Engineer: The target is a helix-turn-helix transcriptional regulator from Brevundimonas, possibly just one domain of it: MDVSALRQELGLSLGEFAAKVGLTSRGHMSEIERGLTQPSVRVAIEIEKLSAGRLPAASLNDDVALIEKFRGLQ

The starting nanobody, numbered sequentially along its chain, is: QVQLVESGGGLVQAGGSLRLSCAASGSISGVKSMGWYRQAPGKQRELVAAITRSGLILYADSVKGRFTLSRDNAKNTVYLQMNSLKPEDTAVYYCNVYADRDYWGQGTQVTVSS

Analyst: Every structure and every change in binding here is a computed prediction, with no measurement to confirm it.

Engineer: The first design makes the substitution S54Y in the binder's CDR2, where the serine hydrogen-bonds to target D63. Relative to the starting nanobody, our reference, is it a tighter or a looser binder?

Analyst: Much looser, by prediction. It has no reliable bound pose, so its contacts are unknown. A rigid aromatic ring may be hard to fit where a small hydroxyl meets the aspartate.

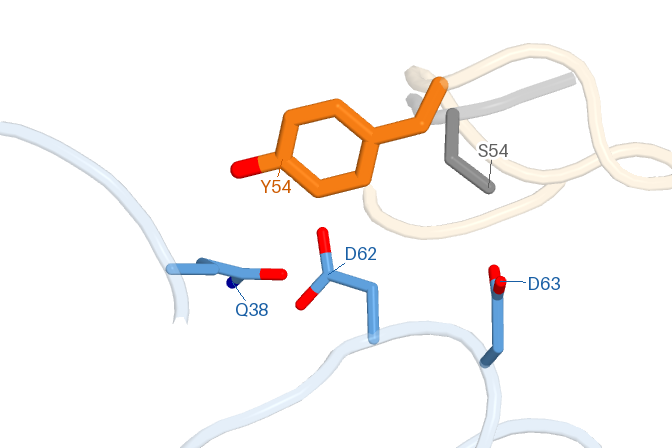
S54Y near target Q38, D62 and D63, with the old side chain in gray, the new one in orange and target residues in blue. These views use one predicted model apiece and draw its polar contacts as dashes; the text follows the consensus of the predictions, so the two can differ.

Engineer: R53 in CDR2 forms a salt bridge with target D62, and D102 in CDR3 forms one with target K69. Should R53Y with D102Y go into affinity maturation?

Analyst: No; the pair is predicted to undermine binding severely, and no dependable pose emerges. Two charge pairings give way to bulky neutral rings at once, so I can't say which substitution matters more.

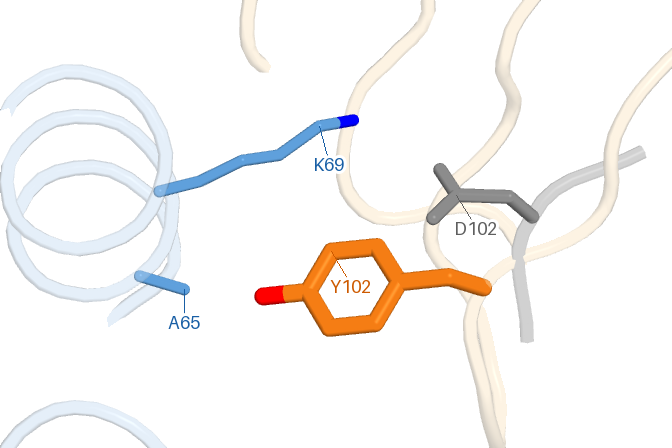
D102Y with target A65 and K69.

Engineer: Back at S54, the hydrogen-bond partner of target D63, is binding gained or reduced with S54Q?

Analyst: Neither; predicted binding is about unchanged, and the serine stays. The glutamine hydrogen-bonds to Q38 in a target loop instead, while binder Y37 loses its packing on target L73. One polar contact seems to substitute for another, and a flexible side chain may find room that tyrosine cannot.

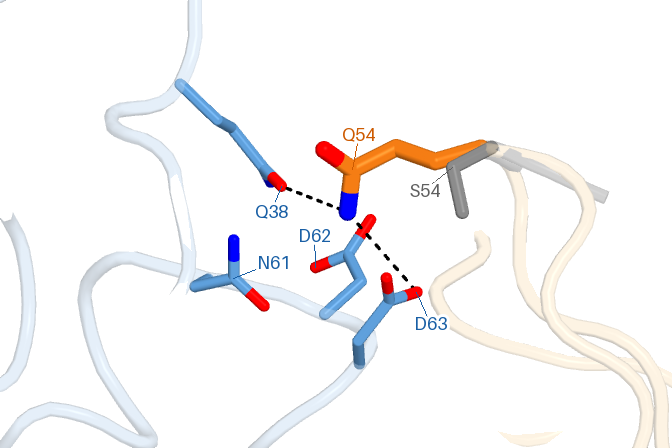
S54Q with target Q38, N61, D62 and D63.

Engineer: L56 in CDR2 rests against target D63. Does L56V make a tighter or a looser binder?

Analyst: A far looser one is predicted, with no trustworthy pose. Valine is shorter and branches next to the backbone, so it may fail to cover the surface that leucine reaches.

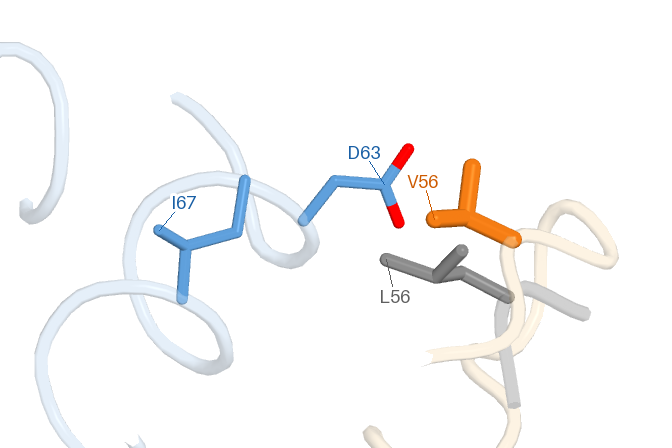
L56V with target D63 and I67.

Engineer: This design pairs S54Y with N96E. The serine bonds to target D63, while N96 in CDR3 has no consistent target contact. Is the pair worth taking into maturation?

Analyst: No; it is expected to weaken binding greatly, and its pose is uncertain. S54Y alone already brings a large loss, so we learn little about the glutamate except that it offers no rescue.

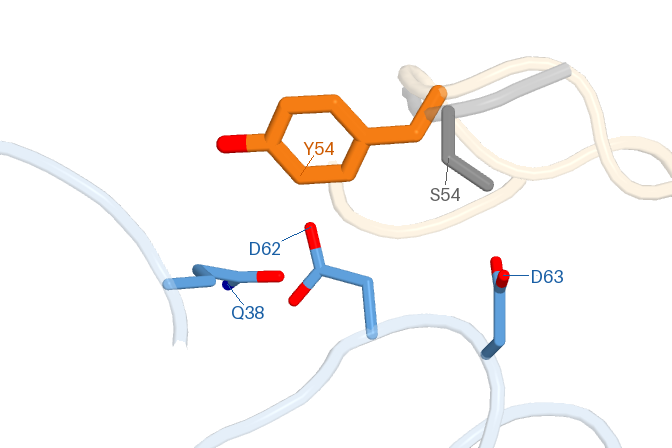
S54Y with target Q38, D62 and D63.

Engineer: T52 in CDR2 sits against target D62, D63 and L66, and hydrogen-bonds to D63. Is binding gained or reduced with T52K?

Analyst: Sharply reduced in the prediction, without a credible pose. A lysine might seem suited to two aspartates, but threonine is already in close contact with three helix residues. There is probably no space for a long side chain.

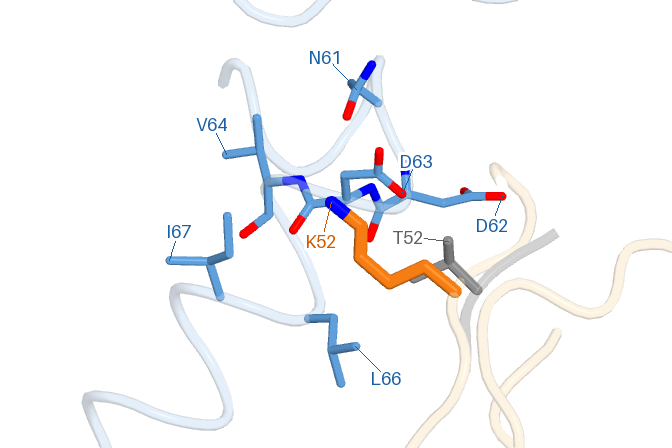
T52K laid onto the reference pose, with target residues including D62, D63 and L66.

Engineer: L58 in CDR2 contacts target L66, I67 and F70, and Y98 in CDR3 lies against target K69. With L58F and Y98N together, is the binder tighter or looser?

Analyst: Looser, as modelled, and the pose is unresolved. Phenylalanine could fit the hydrophobic patch less well, or asparagine could leave the lysine's carbon chain uncovered. This design doesn't separate those possibilities.

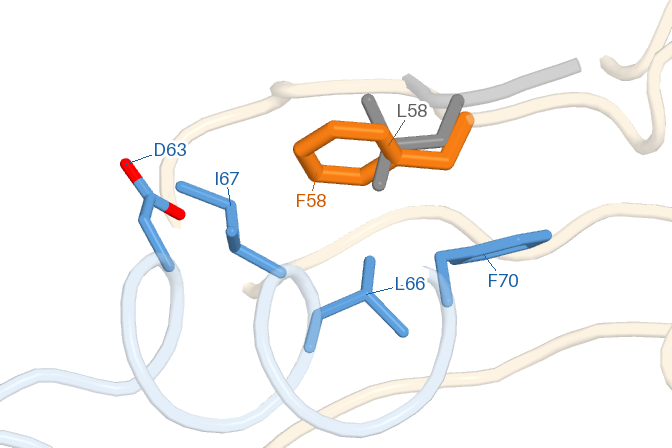
L58F with target D63, L66, I67 and F70.

Engineer: R53S replaces the arginine that forms a salt bridge with target D62. Should it go into the maturation round?

Analyst: Yes; it is predicted to boost binding, and this design becomes the reference. The serine hydrogen-bonds to D62, although binder Y37 no longer packs on target L73. An exposed salt bridge can be worth little once water is displaced and a long side chain immobilized, so serine may engage the same aspartate more cheaply.

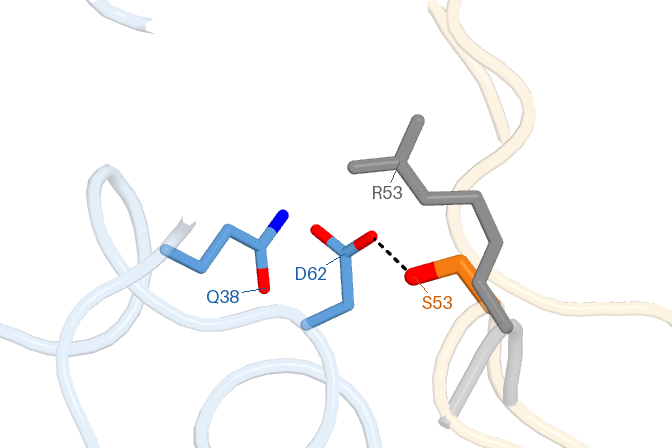
R53S with target Q38 and D62.

Engineer: Y59 in CDR2 only grazes target F70. Is binding gained or reduced with Y59D?

Analyst: Predicted binding is reduced. The aspartate makes no lasting target contact, and losing so faint a touch hardly explains the result. The tyrosine may help support the neighboring binder residue L58.

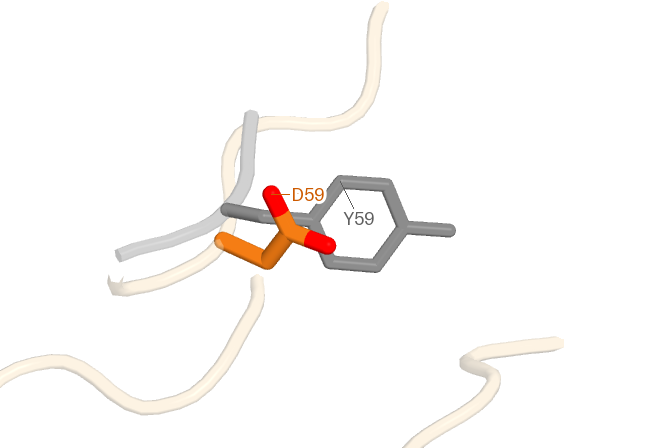
Y59D, with no target residue close enough to be drawn.

Engineer: T52R changes the threonine that bonds to target D63 and packs on D62, D63 and L66. Tighter or looser than the reference?

Analyst: Far looser by prediction, with no convincing pose. Arginine fares like lysine, which strengthens the inference that compact size matters more here than complementary charge.

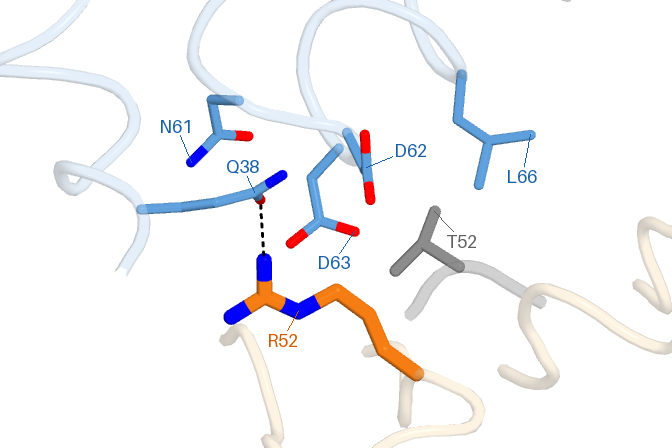
T52R with target Q38, N61, D62, D63 and L66.

Engineer: Now K32H accompanies T52R. K32 in CDR1 leans on target D62, and T52 contacts D62, D63 and L66. Does this combination belong in maturation?

Analyst: No; computed binding falls steeply, and the binder can't be placed with confidence. T52R does that by itself, so the histidine's own effect remains unknown.

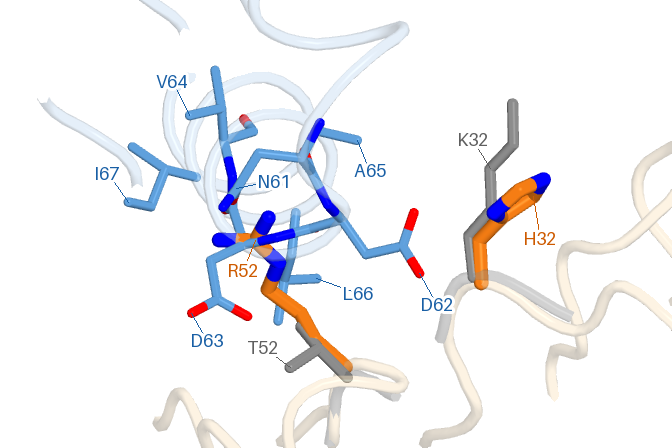
T52R and K32H laid onto the reference pose, with target residues including D62, D63, A65 and L66.

Engineer: A50 in CDR2 packs against target L66. Is binding gained or reduced with A50L?

Analyst: Greatly reduced, the prediction says, and no reliable pose is found. Extra hydrophobic surface helps only where there is space for it. The alanine's methyl group already reaches L66, so leucine probably pushes the surfaces apart.

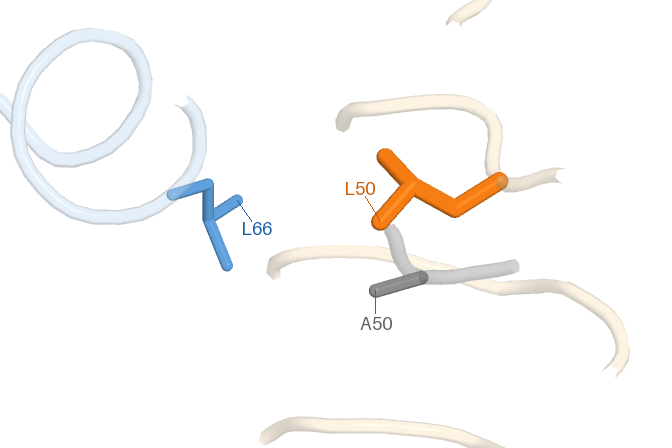
A50L with target L66.

Engineer: S33 in CDR1 just brushes target L66. Is the S33D variant a tighter or a looser binder?

Analyst: Tighter, as predicted, so it becomes the reference, carrying R53S along. D33 forms a salt bridge with target K69, while binder D102 loses its bridge to that lysine. Since K69 swaps one partner for another, the gain may reflect a better placed carboxylate.

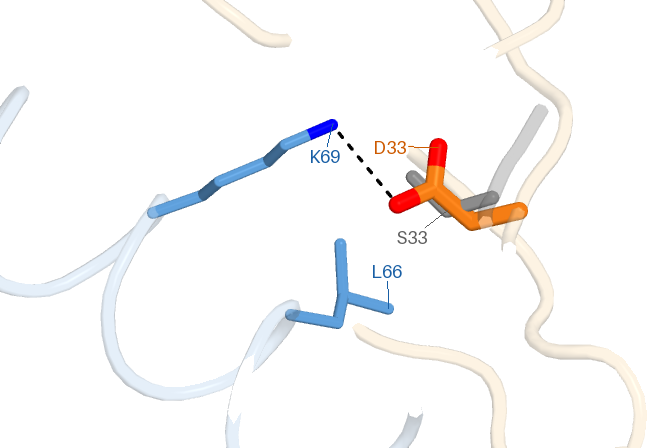
S33D with target L66 and K69.

Engineer: The next design combines K32R and A99K. K32 packs on target D62, and A99 in CDR3 has no regular contact with the target. Should these go into maturation?

Analyst: Yes; together they are predicted to improve binding, and both join the reference. R32 keeps the packing on D62, adds a salt bridge to it, and hydrogen-bonds to the backbone of target A58. K99 finds no steady partner. Arginine's broad guanidinium group can serve several acceptors, making it the likelier contributor, but neither substitution appears alone.

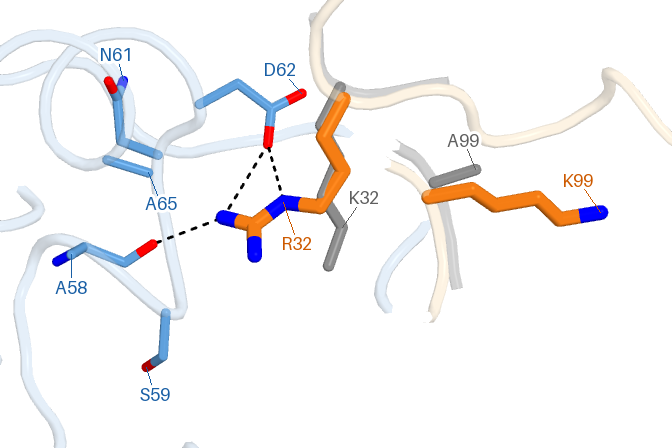
K32R and A99K, with target A58, S59, N61, D62 and A65.

Engineer: L56 lies on target D63, and Y98 on target K69. Is binding gained or reduced with L56I plus Y98W?

Analyst: Heavily reduced in the model, with the pose left in doubt. Isoleucine branches near the backbone like the valine that fared poorly at 56, while tryptophan may crowd K69. Either or both could be responsible.

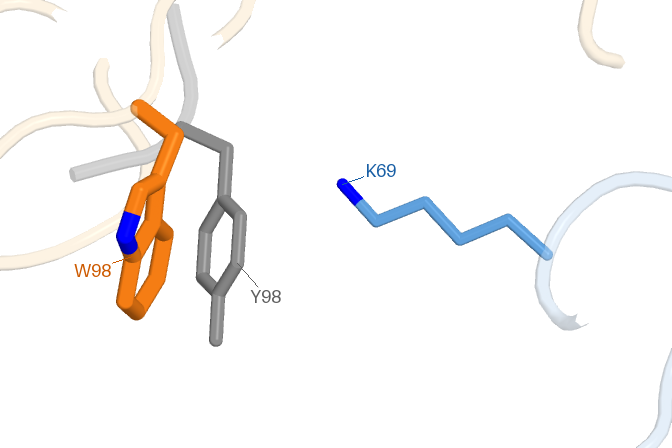
Y98W laid onto the reference pose, with target K69.

Engineer: L56F alone puts a ring in place of that leucine against target D63. Tighter or looser?

Analyst: The prediction is looser, even though F56 reaches target L66 and I67 as well as D63. Elsewhere, binder Y37 and N96 gain hydrogen bonds to target K69 and Y37 packs on target L73, but binder L47 and Y98 lose their packing on K69. The ring seems to shift how the binder sits, and the added contacts apparently don't repay that.

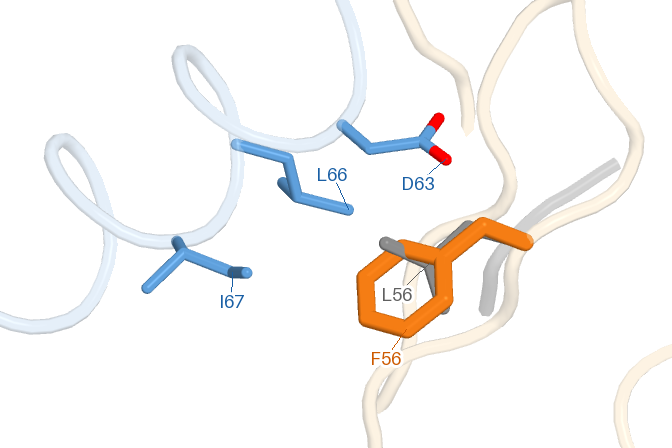
L56F with target D63, L66 and I67.

Engineer: L58Y changes the leucine that touches target L66, I67 and F70. Should it enter the maturation round?

Analyst: No; it is expected to undermine binding badly. Y58 keeps L66 and F70 but loses I67, and binder L47 comes away from target K69. A flat ring with a polar tip probably fits this nonpolar patch less well than leucine. The earlier loss with L58F is consistent with that, though Y98N accompanied it.

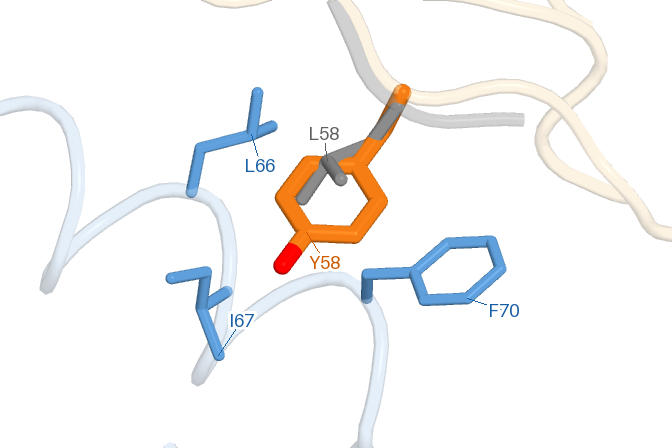
L58Y with target L66, I67 and F70.

Engineer: L56A shortens the side chain resting on target D63. Is binding gained or reduced?

Analyst: Reduced by a large predicted margin. Alanine scarcely reaches D63, and binder L47 loses its packing on target K69, though binder Y37 gains some on target L73. With smaller and larger replacements both losing ground, position 56 appears to need leucine's particular length and shape.

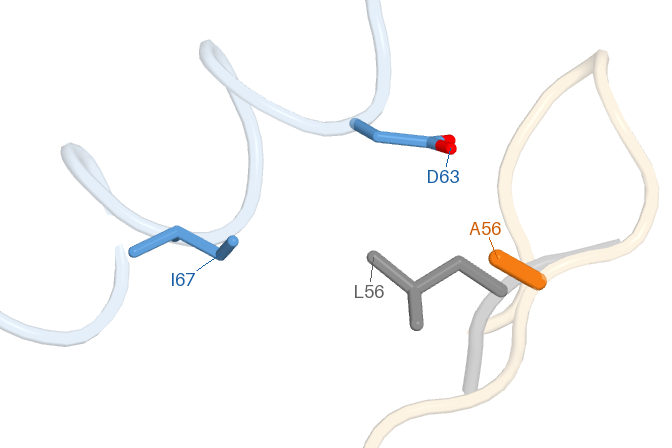
L56A with target D63 and I67.

Engineer: R32 packs on target D62, forms a salt bridge with it and bonds to the backbone of target A58, while A50 contacts target L66. Do R32G and A50G together make a tighter or a looser binder?

Analyst: Looser, by prediction. G32 only skims D62, and G50 has faint contact with target L66 and F70. The backbone of binder S53 gains a hydrogen bond to D62, but binder Y98 loses its packing on target K69. Lost side-chain contacts and a more flexible backbone could both contribute, and I can't divide the loss between the two glycines.

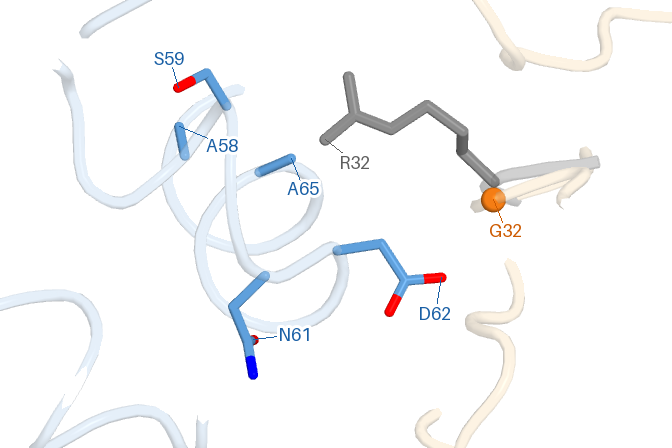
R32G with target A58, S59, N61, D62 and A65.

Engineer: Which design is best overall?

Analyst: The one carrying K32R, S33D, R53S and A99K. It is predicted to bind far better than the starting nanobody, with moderate confidence in the modelled interface. Its sequence is: QVQLVESGGGLVQAGGSLRLSCAASGSISGVRDMGWYRQAPGKQRELVAAITSSGLILYADSVKGRFTLSRDNAKNTVYLQMNSLKPEDTAVYYCNVYKDRDYWGQGTQVTVSS

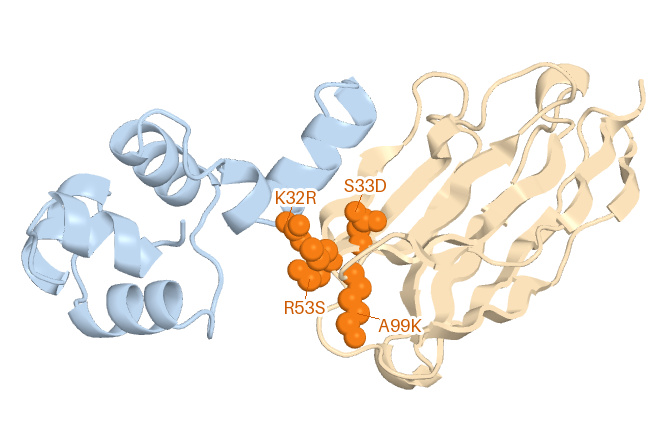
The whole final complex, with the target in pale blue, the binder in pale orange and the side chains that differ from the start as orange spheres.

Engineer: What does this target want from a binder?

Analyst: The predictions favor a close fit to a helical surface with three features: the acidic pair D62 and D63, a hydrophobic patch of L66, I67 and F70, and the positively charged K69.

For the acidic pair, they favor small hydroxyl side chains on the binder: T52 and S54 bonding to D63, and S53 bonding to D62. Glutamine is tolerated at 54, and leucine is preferred at 56 to lie against D63. Arginine at binder position 32 reaches both D62 and the target's A58 backbone, though its predicted benefit comes paired with A99K.

Against the hydrophobic patch, they favor the binder's small A50 and aliphatic L58, with framework L47 covering target F70 and K69. That lysine is best met by aspartate at binder position 33, with Y98 packed alongside.

They disfavor long basic side chains at 52, tyrosine at 54 or 58, leucine at 50, aspartate at 59, and valine, alanine or phenylalanine at 56. Opposite charge or extra contacts alone don't ensure a predicted gain on this surface; the side chain also has to fit.